# Side-chain requirements of a minibinder against a DUF2147 protein

The target is a DUF2147 domain-containing protein from Acetobacteraceae.

Target sequence: MGVCLSALSPAHLSLARAAGSAADDPIGIWTGTLVADRGICPETRAPSTLQIGAKRIAFTPADGAQTLHGTRDGAQGTFHAQLVLSDMNHKPFPMVFEARPSGDTMAGTYGTPRCRAHVVMTRPESHGLSHFLGH

Starting binder sequence: QKKKFEFTEENIEKLLDFFQKNKSPEEFKEFFKKNGLTLEDGKKFREKFEEYKNDPKKKKYVKPFRQALQKFLIYTPQ

Modelled complex:
Amino acid sequence: MGVCLSALSPAHLSLARAAGSAADDPIGIWTGTLVADRGICPETRAPSTLQIGAKRIAFTPADGAQTLHGTRDGAQGTFHAQLVLSDMNHKPFPMVFEARPSGDTMAGTYGTPRCRAHVVMTRPESHGLSHFLGH
Amino acid sequence: QKKKFEFTEENIEKLLDFFQKNKSPEEFKEFFKKNGLTLEDGKKFREKFEEYKNDPKKKKYVKPFRQALQKFLIYTPQ
């Protein structure tokens, strides 16, 4: 059993961390700047927050009035949230968010009938303790 | 009757006060009709929001302004 300790070379530890950081330890708070790509977005750049729990997620675009809710679905390796509102003519106004782990970040897209935007999200808190406790 | 909405500070405060509370679709329709608001006003609304974000004297209005602009763009039909 003592031989396993010698397998923790710097290169081995580097690969393990890089390969699994966001994908292996997604739980927590993620932040990023939502950047408008197309259409009529409220802001061209705005802070946004993604909260990932064990079963549920919440995405708040632009530190705003609306929070999109969803669940984790590990089968696809993605995170999905939505909120469907109605405009003043009672037509649906869907707000949709999708995120995928990319190394140490979450790469996200956000869309409404009027707006398309993207975000690269990072973890603002210390990841050391929470990084190991959930695994 | 088409009355152009002017984005003065006083009118902006009334706009923000309106959007701070929950409104029905019918209440939004009436407010837009009364004030002559259309989707085209969204561009000026966004421009004024950028001015407020950059003015330290307007800091208390930034969050309600952001929320009002988001609601404006959700509820305004095409």

All structures and effects described here are computational predictions, and none has been confirmed by experiment.

## The binder's tail and interface helices

The first mutant has glutamine in place of Phe28, valine in place of Thr76 and asparagine in place of Gln78. It outperforms the starting binder in silico, and all three mutations are carried forward. Val76 keeps the backbone hydrogen bond to target Arg114 and Asn78 adds a bond to it, while helix 2 loosens its contact with target Met88. A better anchored tail may explain the gain, although no mutation is isolated.

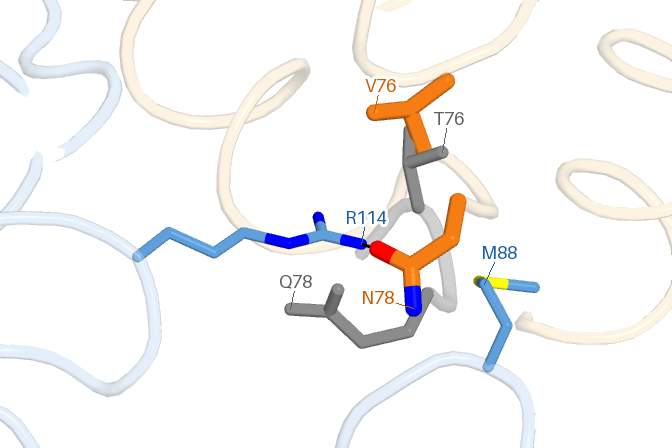
Valine in place of Thr76 and asparagine in place of Gln78, with old side chains gray, new ones orange, and target Met88 and Arg114 blue. Only one of the repeated predictions is pictured each time, with dashes for its possible hydrogen bonds; the text goes by what most predictions agree on, which may be fewer bonds.

With valine in place of Lys43, arginine in place of both Lys63 and Leu73, and leucine in place of Val76, the binder greatly underperforms the best design so far in silico. It cannot be placed reliably on the target. Leu73 had rested against target Ile40 and Pro42, a nonpolar patch that probably accommodates a charge poorly.

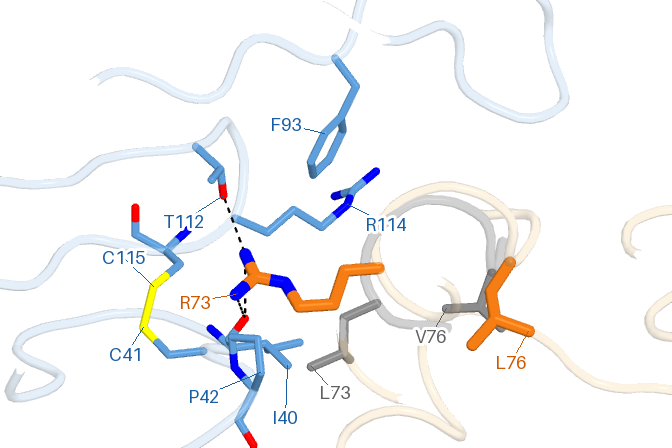
Arginine in place of Leu73 and leucine in place of Val76, with target Ile40, Pro42 and Arg114.

Another mutant combines tyrosine in place of Lys53, glycine in place of Gln70, serine in place of Lys71 and arginine in place of Tyr75. It underperforms in silico by a wide margin. The salt bridge from Lys53 to target Glu43 disappears, as does the packing of Gln70 against target Pro42 and of Tyr75 against target Asp87 and Met88. Glycine may also destabilize helix 4.

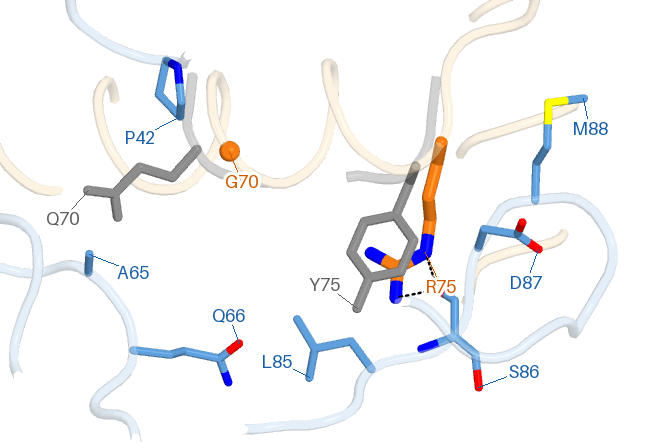
Arginine in place of Tyr75 and glycine in place of Gln70, with target Pro42, Asp87 and Met88.

Threonine in place of Phe32, glutamate in place of Lys43, phenylalanine in place of Arg46 and alanine in place of Pro77 together underperform severely in silico. No dependable complex emerges, so the cause is uncertain. One candidate is that phenylalanine cannot reproduce the hydrogen bond from Arg46 to the backbone of target Cys41.

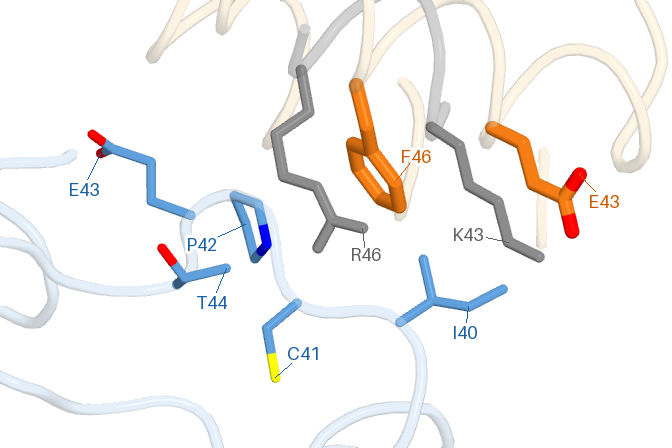
Phenylalanine in place of Arg46 and glutamate in place of Lys43, with target Ile40, Cys41 and Pro42.

A mutant with methionine in place of Phe49, aspartate in place of Lys53, arginine in place of Lys71 and isoleucine in place of Val76 strongly underperforms in silico. Met49 preserves packing against target Glu43, but Asp53 loses the salt bridge to it. Reversing the charge near this carboxylate is a plausible cause.

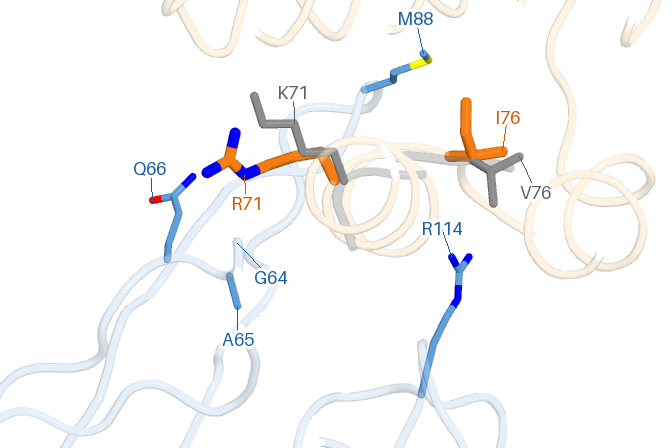
Isoleucine in place of Val76 and arginine in place of Lys71, with target Gln66, Met88 and Arg114.

Next come tyrosine in place of Glu26, lysine in place of Arg66, glycine in place of Phe72 and glutamate in place of Leu73. In silico, this mutant underperforms heavily, and its position on the target is unresolved. A charge at the nonpolar Leu73 contact and a flexible glycine within helix 4 could each contribute.

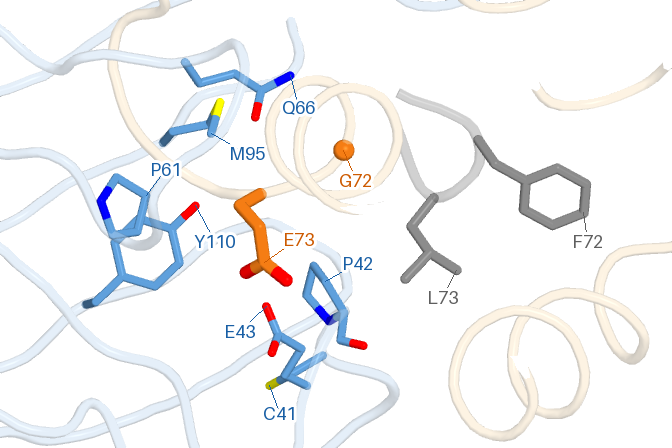
Glutamate in place of Leu73 and glycine in place of Phe72, overlaid on the earlier design's pose, with target Cys41, Pro42 and Glu43.

## Around the target's Ile40–Thr44 loop

Glutamine in place of Arg46, as a single mutation, underperforms in silico. The hydrogen bond to the backbone of target Cys41 survives, but the shorter side chain no longer lies against target Pro42, and binder Lys43 loses its packing with target Ile40. Thinner coverage of this loop may account for the decline.

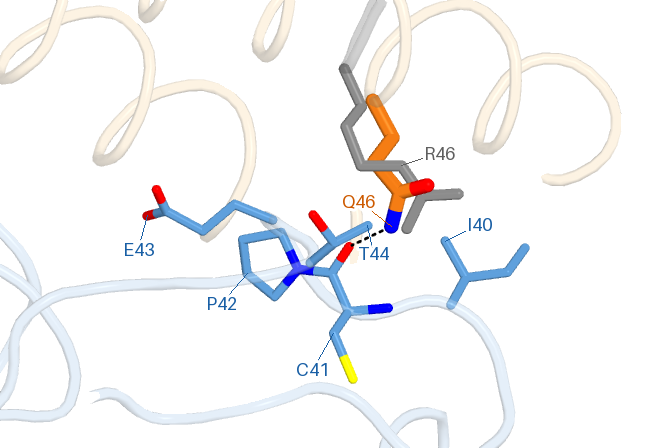
Glutamine in place of Arg46, with target Ile40, Cys41 and Pro42.

Glutamine in place of Arg46 is then joined by lysine in place of Glu13, isoleucine in place of Leu16 and methionine in place of Phe45. This mutant outperforms the best design so far in silico, and all four mutations are kept. Glu50 and Gln70 gain hydrogen bonds to the backbones of target Thr44 and Asp63, respectively. Since Gln46 alone is unfavorable, the gain appears to depend on one or more of its companions. None contacts the target steadily, so they may act by adjusting how the helices pack.

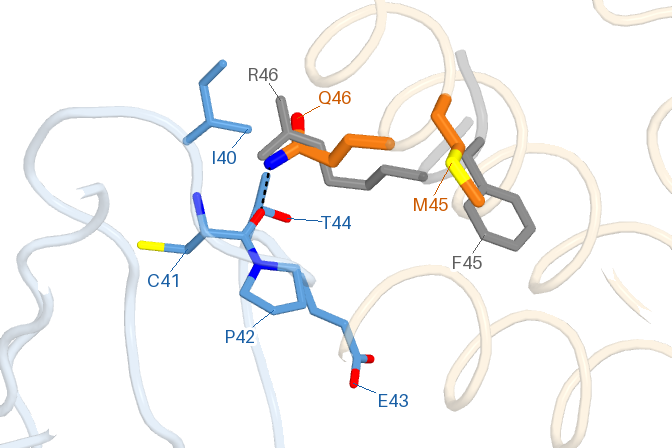
Glutamine in place of Arg46 and methionine in place of Phe45, with target Ile40 through Thr44.

With tryptophan in place of Arg66, the binder underperforms in silico. The indole lies against target Pro42, Glu43, Ala62 and Ala65, but the salt bridge to target Glu43 becomes a hydrogen bond, and binder Gln70 loses its contacts with target Pro42, Asp63 and Ala65. Broader packing apparently cannot repay these losses.

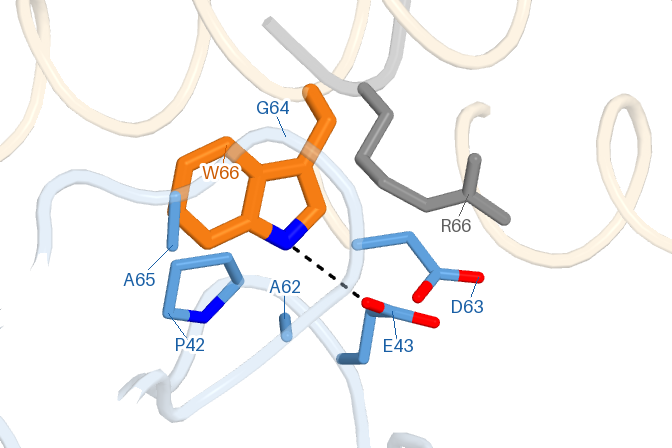
Tryptophan in place of Arg66, with target Pro42, Glu43, Ala62 and Ala65.

Isoleucine in place of Leu15 outperforms the best design so far in silico and is retained. Neither side chain makes a lasting target contact from this position in helix 1. Elsewhere, Gln46 trades its hydrogen bond for packing against target Ile40 and Pro42, and Lys53 gains a bond to the backbone of target Arg45. The effect is presumably indirect, perhaps a small shift within the binder's fold.

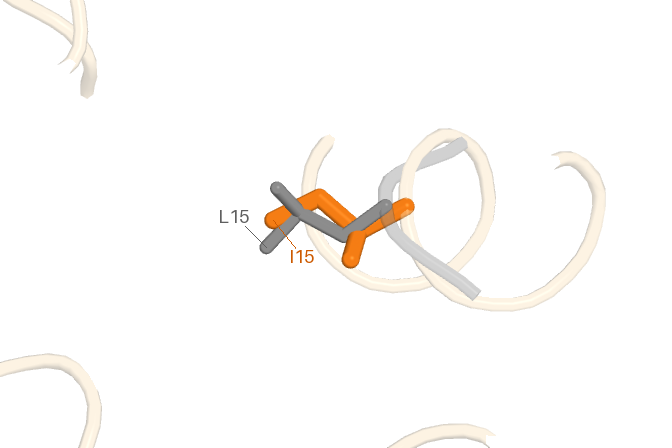
Isoleucine in place of Leu15, with no target residue near enough to be drawn.

## Helices 3 and 4 and the adjoining tail

Leucine in place of both Gly42 and Lys43, methionine in place of Leu69 and phenylalanine in place of Tyr75 yield a mutant that greatly underperforms in silico. Met69 only grazes target Pro42, where leucine had packed. Phe75 touches target Met88 but loses the main-chain hydrogen bond to it. Because that bond does not use the tyrosine hydroxyl, its loss suggests a shifted backbone.

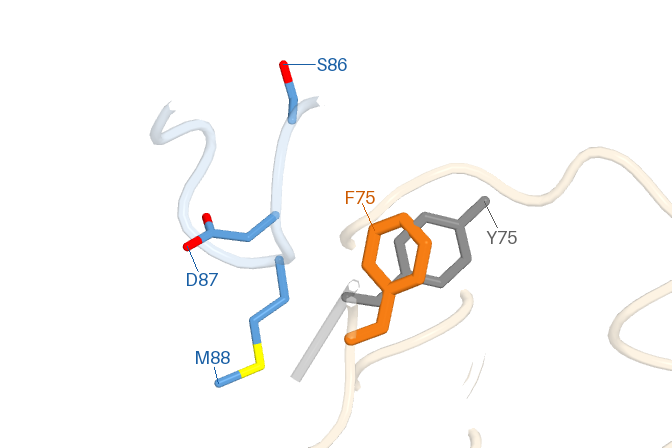
Phenylalanine in place of Tyr75, with target Ser86, Asp87 and Met88.

The next mutant carries tyrosine in place of Glu50, glutamine in place of Leu73 and leucine in place of Tyr75, and it underperforms sharply in silico. Tyr50 gives up the hydrogen bonds to target Thr44, and Leu75 loses the backbone pairing with target Met88. Gln73 gains bonds to target Ile40 and Arg114, which seem insufficient to compensate.

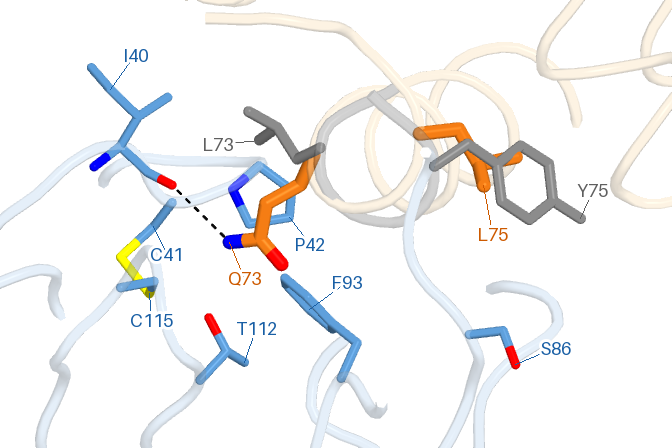
Glutamine in place of Leu73 and leucine in place of Tyr75, with target Ile40, Pro42 and Phe93.

On its own, asparagine in place of Arg66 underperforms in silico by a large margin. It hydrogen-bonds to target Glu43 and the backbone of target Asp63, but cannot form a salt bridge, and binder Gln70 and Lys71 lose their hydrogen bonds. Together with the tryptophan result, this suggests that the acidic patch prefers a long, positively charged partner.

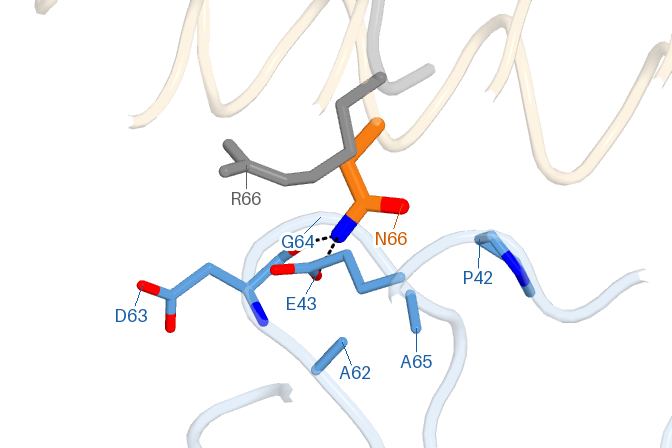
Asparagine in place of Arg66, with target Glu43 and Asp63.

Combining asparagine in place of Gln46, aspartate in place of Glu50, methionine in place of Arg66 and tyrosine in place of Val76 makes the binder underperform severely in silico. No trustworthy arrangement is predicted. Methionine removes the charge facing target Glu43, and the shortened side chains at positions 46 and 50 may fail to reach the same loop.

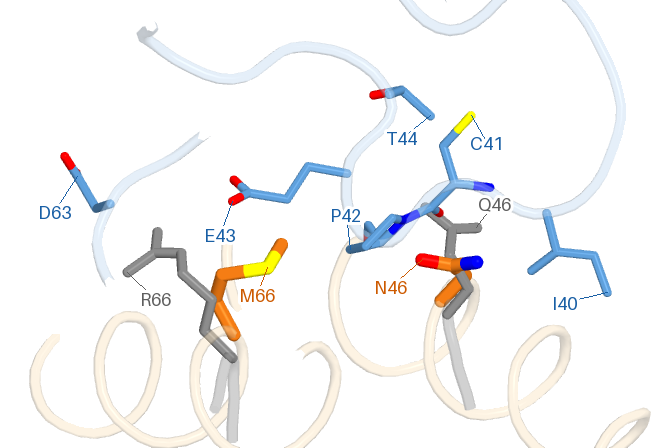
Asparagine in place of Gln46 and methionine in place of Arg66, overlaid on the earlier design's pose, with target Pro42, Glu43 and Asp63.

With serine in place of Gly42, isoleucine in place of Val76 and asparagine in place of Pro77, the mutant strongly underperforms in silico. Pro77 had rested on target Met88 and Asn89, whereas Asn77 bonds to target Asp87 and Arg114. Meanwhile, Gln46 loses its packing and Glu50 its bond to the backbone of target Thr44, losses that may outweigh the new tail contacts.

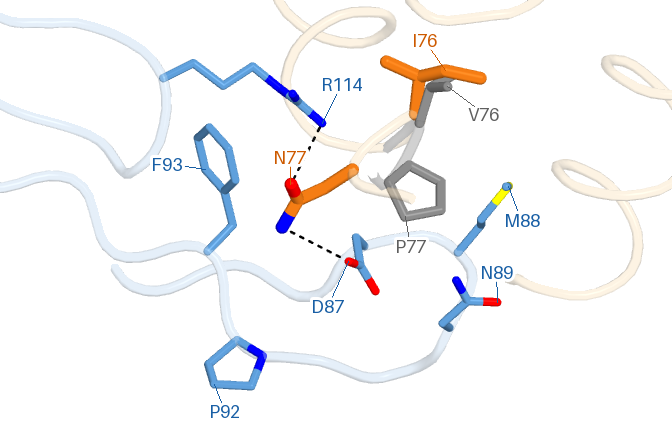
Asparagine in place of Pro77 and isoleucine in place of Val76, with target Asp87, Met88, Asn89 and Arg114.

Isoleucine in place of Leu39, arginine in place of Lys71 and methionine in place of Leu73 together underperform in silico. Met73 still covers target Ile40 and Pro42, but Ile39 only brushes target Arg114, and Arg71 loses the hydrogen bond to target Gln66. These mutations conserve chemical character, so side-chain shape probably matters too.

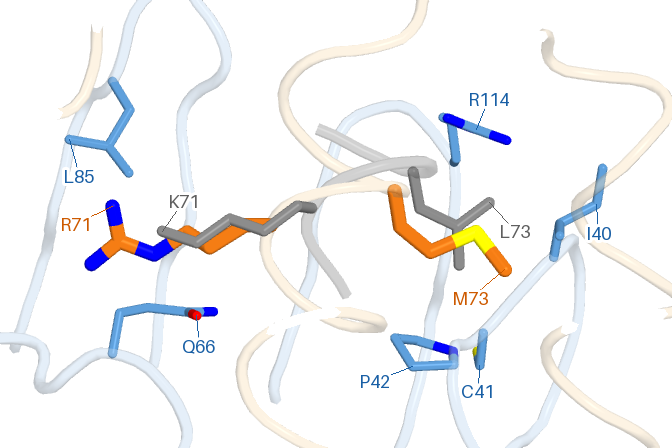
Methionine in place of Leu73 and arginine in place of Lys71, with target Ile40, Pro42 and Gln66.

A mutant bearing leucine in place of Ile16, phenylalanine in place of Gln46 and lysine in place of Glu51 underperforms heavily in silico. Phe46 keeps the packing against target Ile40 and Pro42, yet Glu50 loses its bonds to target Thr44, and Leu39 its packing against target Arg114. The bulky ring might displace helix 3, although the other two mutations could also act indirectly.

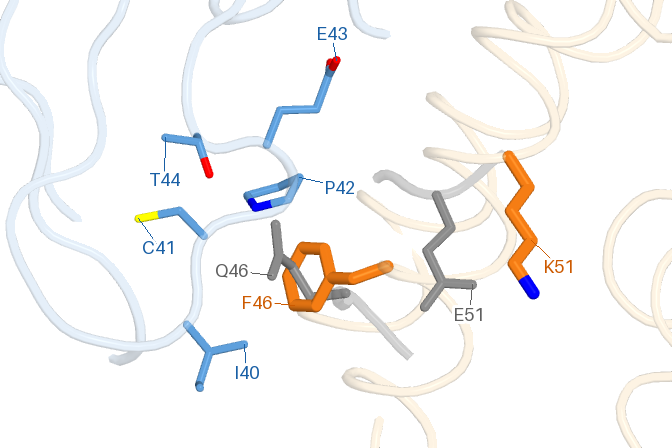
Phenylalanine in place of Gln46 and lysine in place of Glu51, with target Ile40, Pro42 and Thr44.

## The interface as a whole

The best design overall is the mutant that introduces Ile15, which also inherits Lys13, Ile16, Gln28, Met45, Gln46, Val76 and Asn78. It far outperforms the starting binder in silico, and its interface is predicted with confidence.

Final binder sequence: QKKKFEFTEENIKKIIDFFQKNKSPEEQKEFFKKNGLTLEDGKKMQEKFEEYKNDPKKKKYVKPFRQALQKFLIYVPN

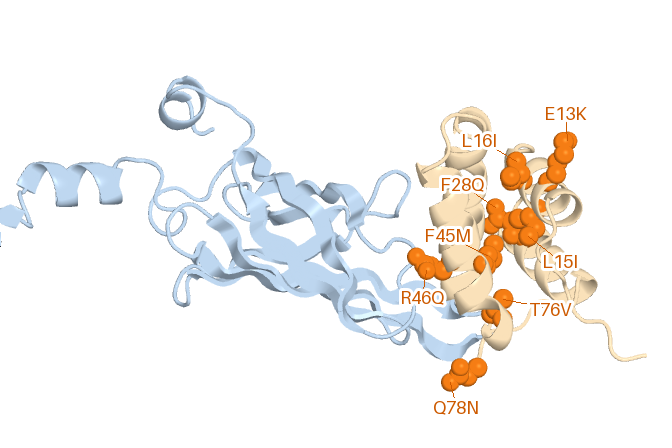
The final complex, with the target pale blue, the binder pale orange and side chains that differ from the start as orange spheres.

The predictions favor a binder that surrounds the target's Ile40–Thr44 loop. Long cationic side chains at positions 53 and 66 pair with target Glu43, against which Phe49 also packs, and Glu50 hydrogen-bonds to target Thr44. Leucines at 69 and 73 and glutamines at 46 and 70 cover the patch formed by target Ile40 and Pro42. Farther along, Lys71 bonds to target Gln66, nonpolar Ile74 meets target Leu85 and Phe93, and the backbones of Tyr75 and Val76 bond to target Met88 and Arg114, supported by packing from Pro77 and Leu39.

The clearest thing to avoid is a neutral replacement for Arg66, which single mutants disfavor. Combined mutants argue more tentatively against a charge at position 73, glycine in helix 4, an aromatic ring at 46 and the replacement of Glu50, Lys53 or Tyr75. Extra contacts do not ensure better predicted binding when they displace existing ones, whereas a conservative mutation away from the interface, such as isoleucine in place of Leu15, can improve it.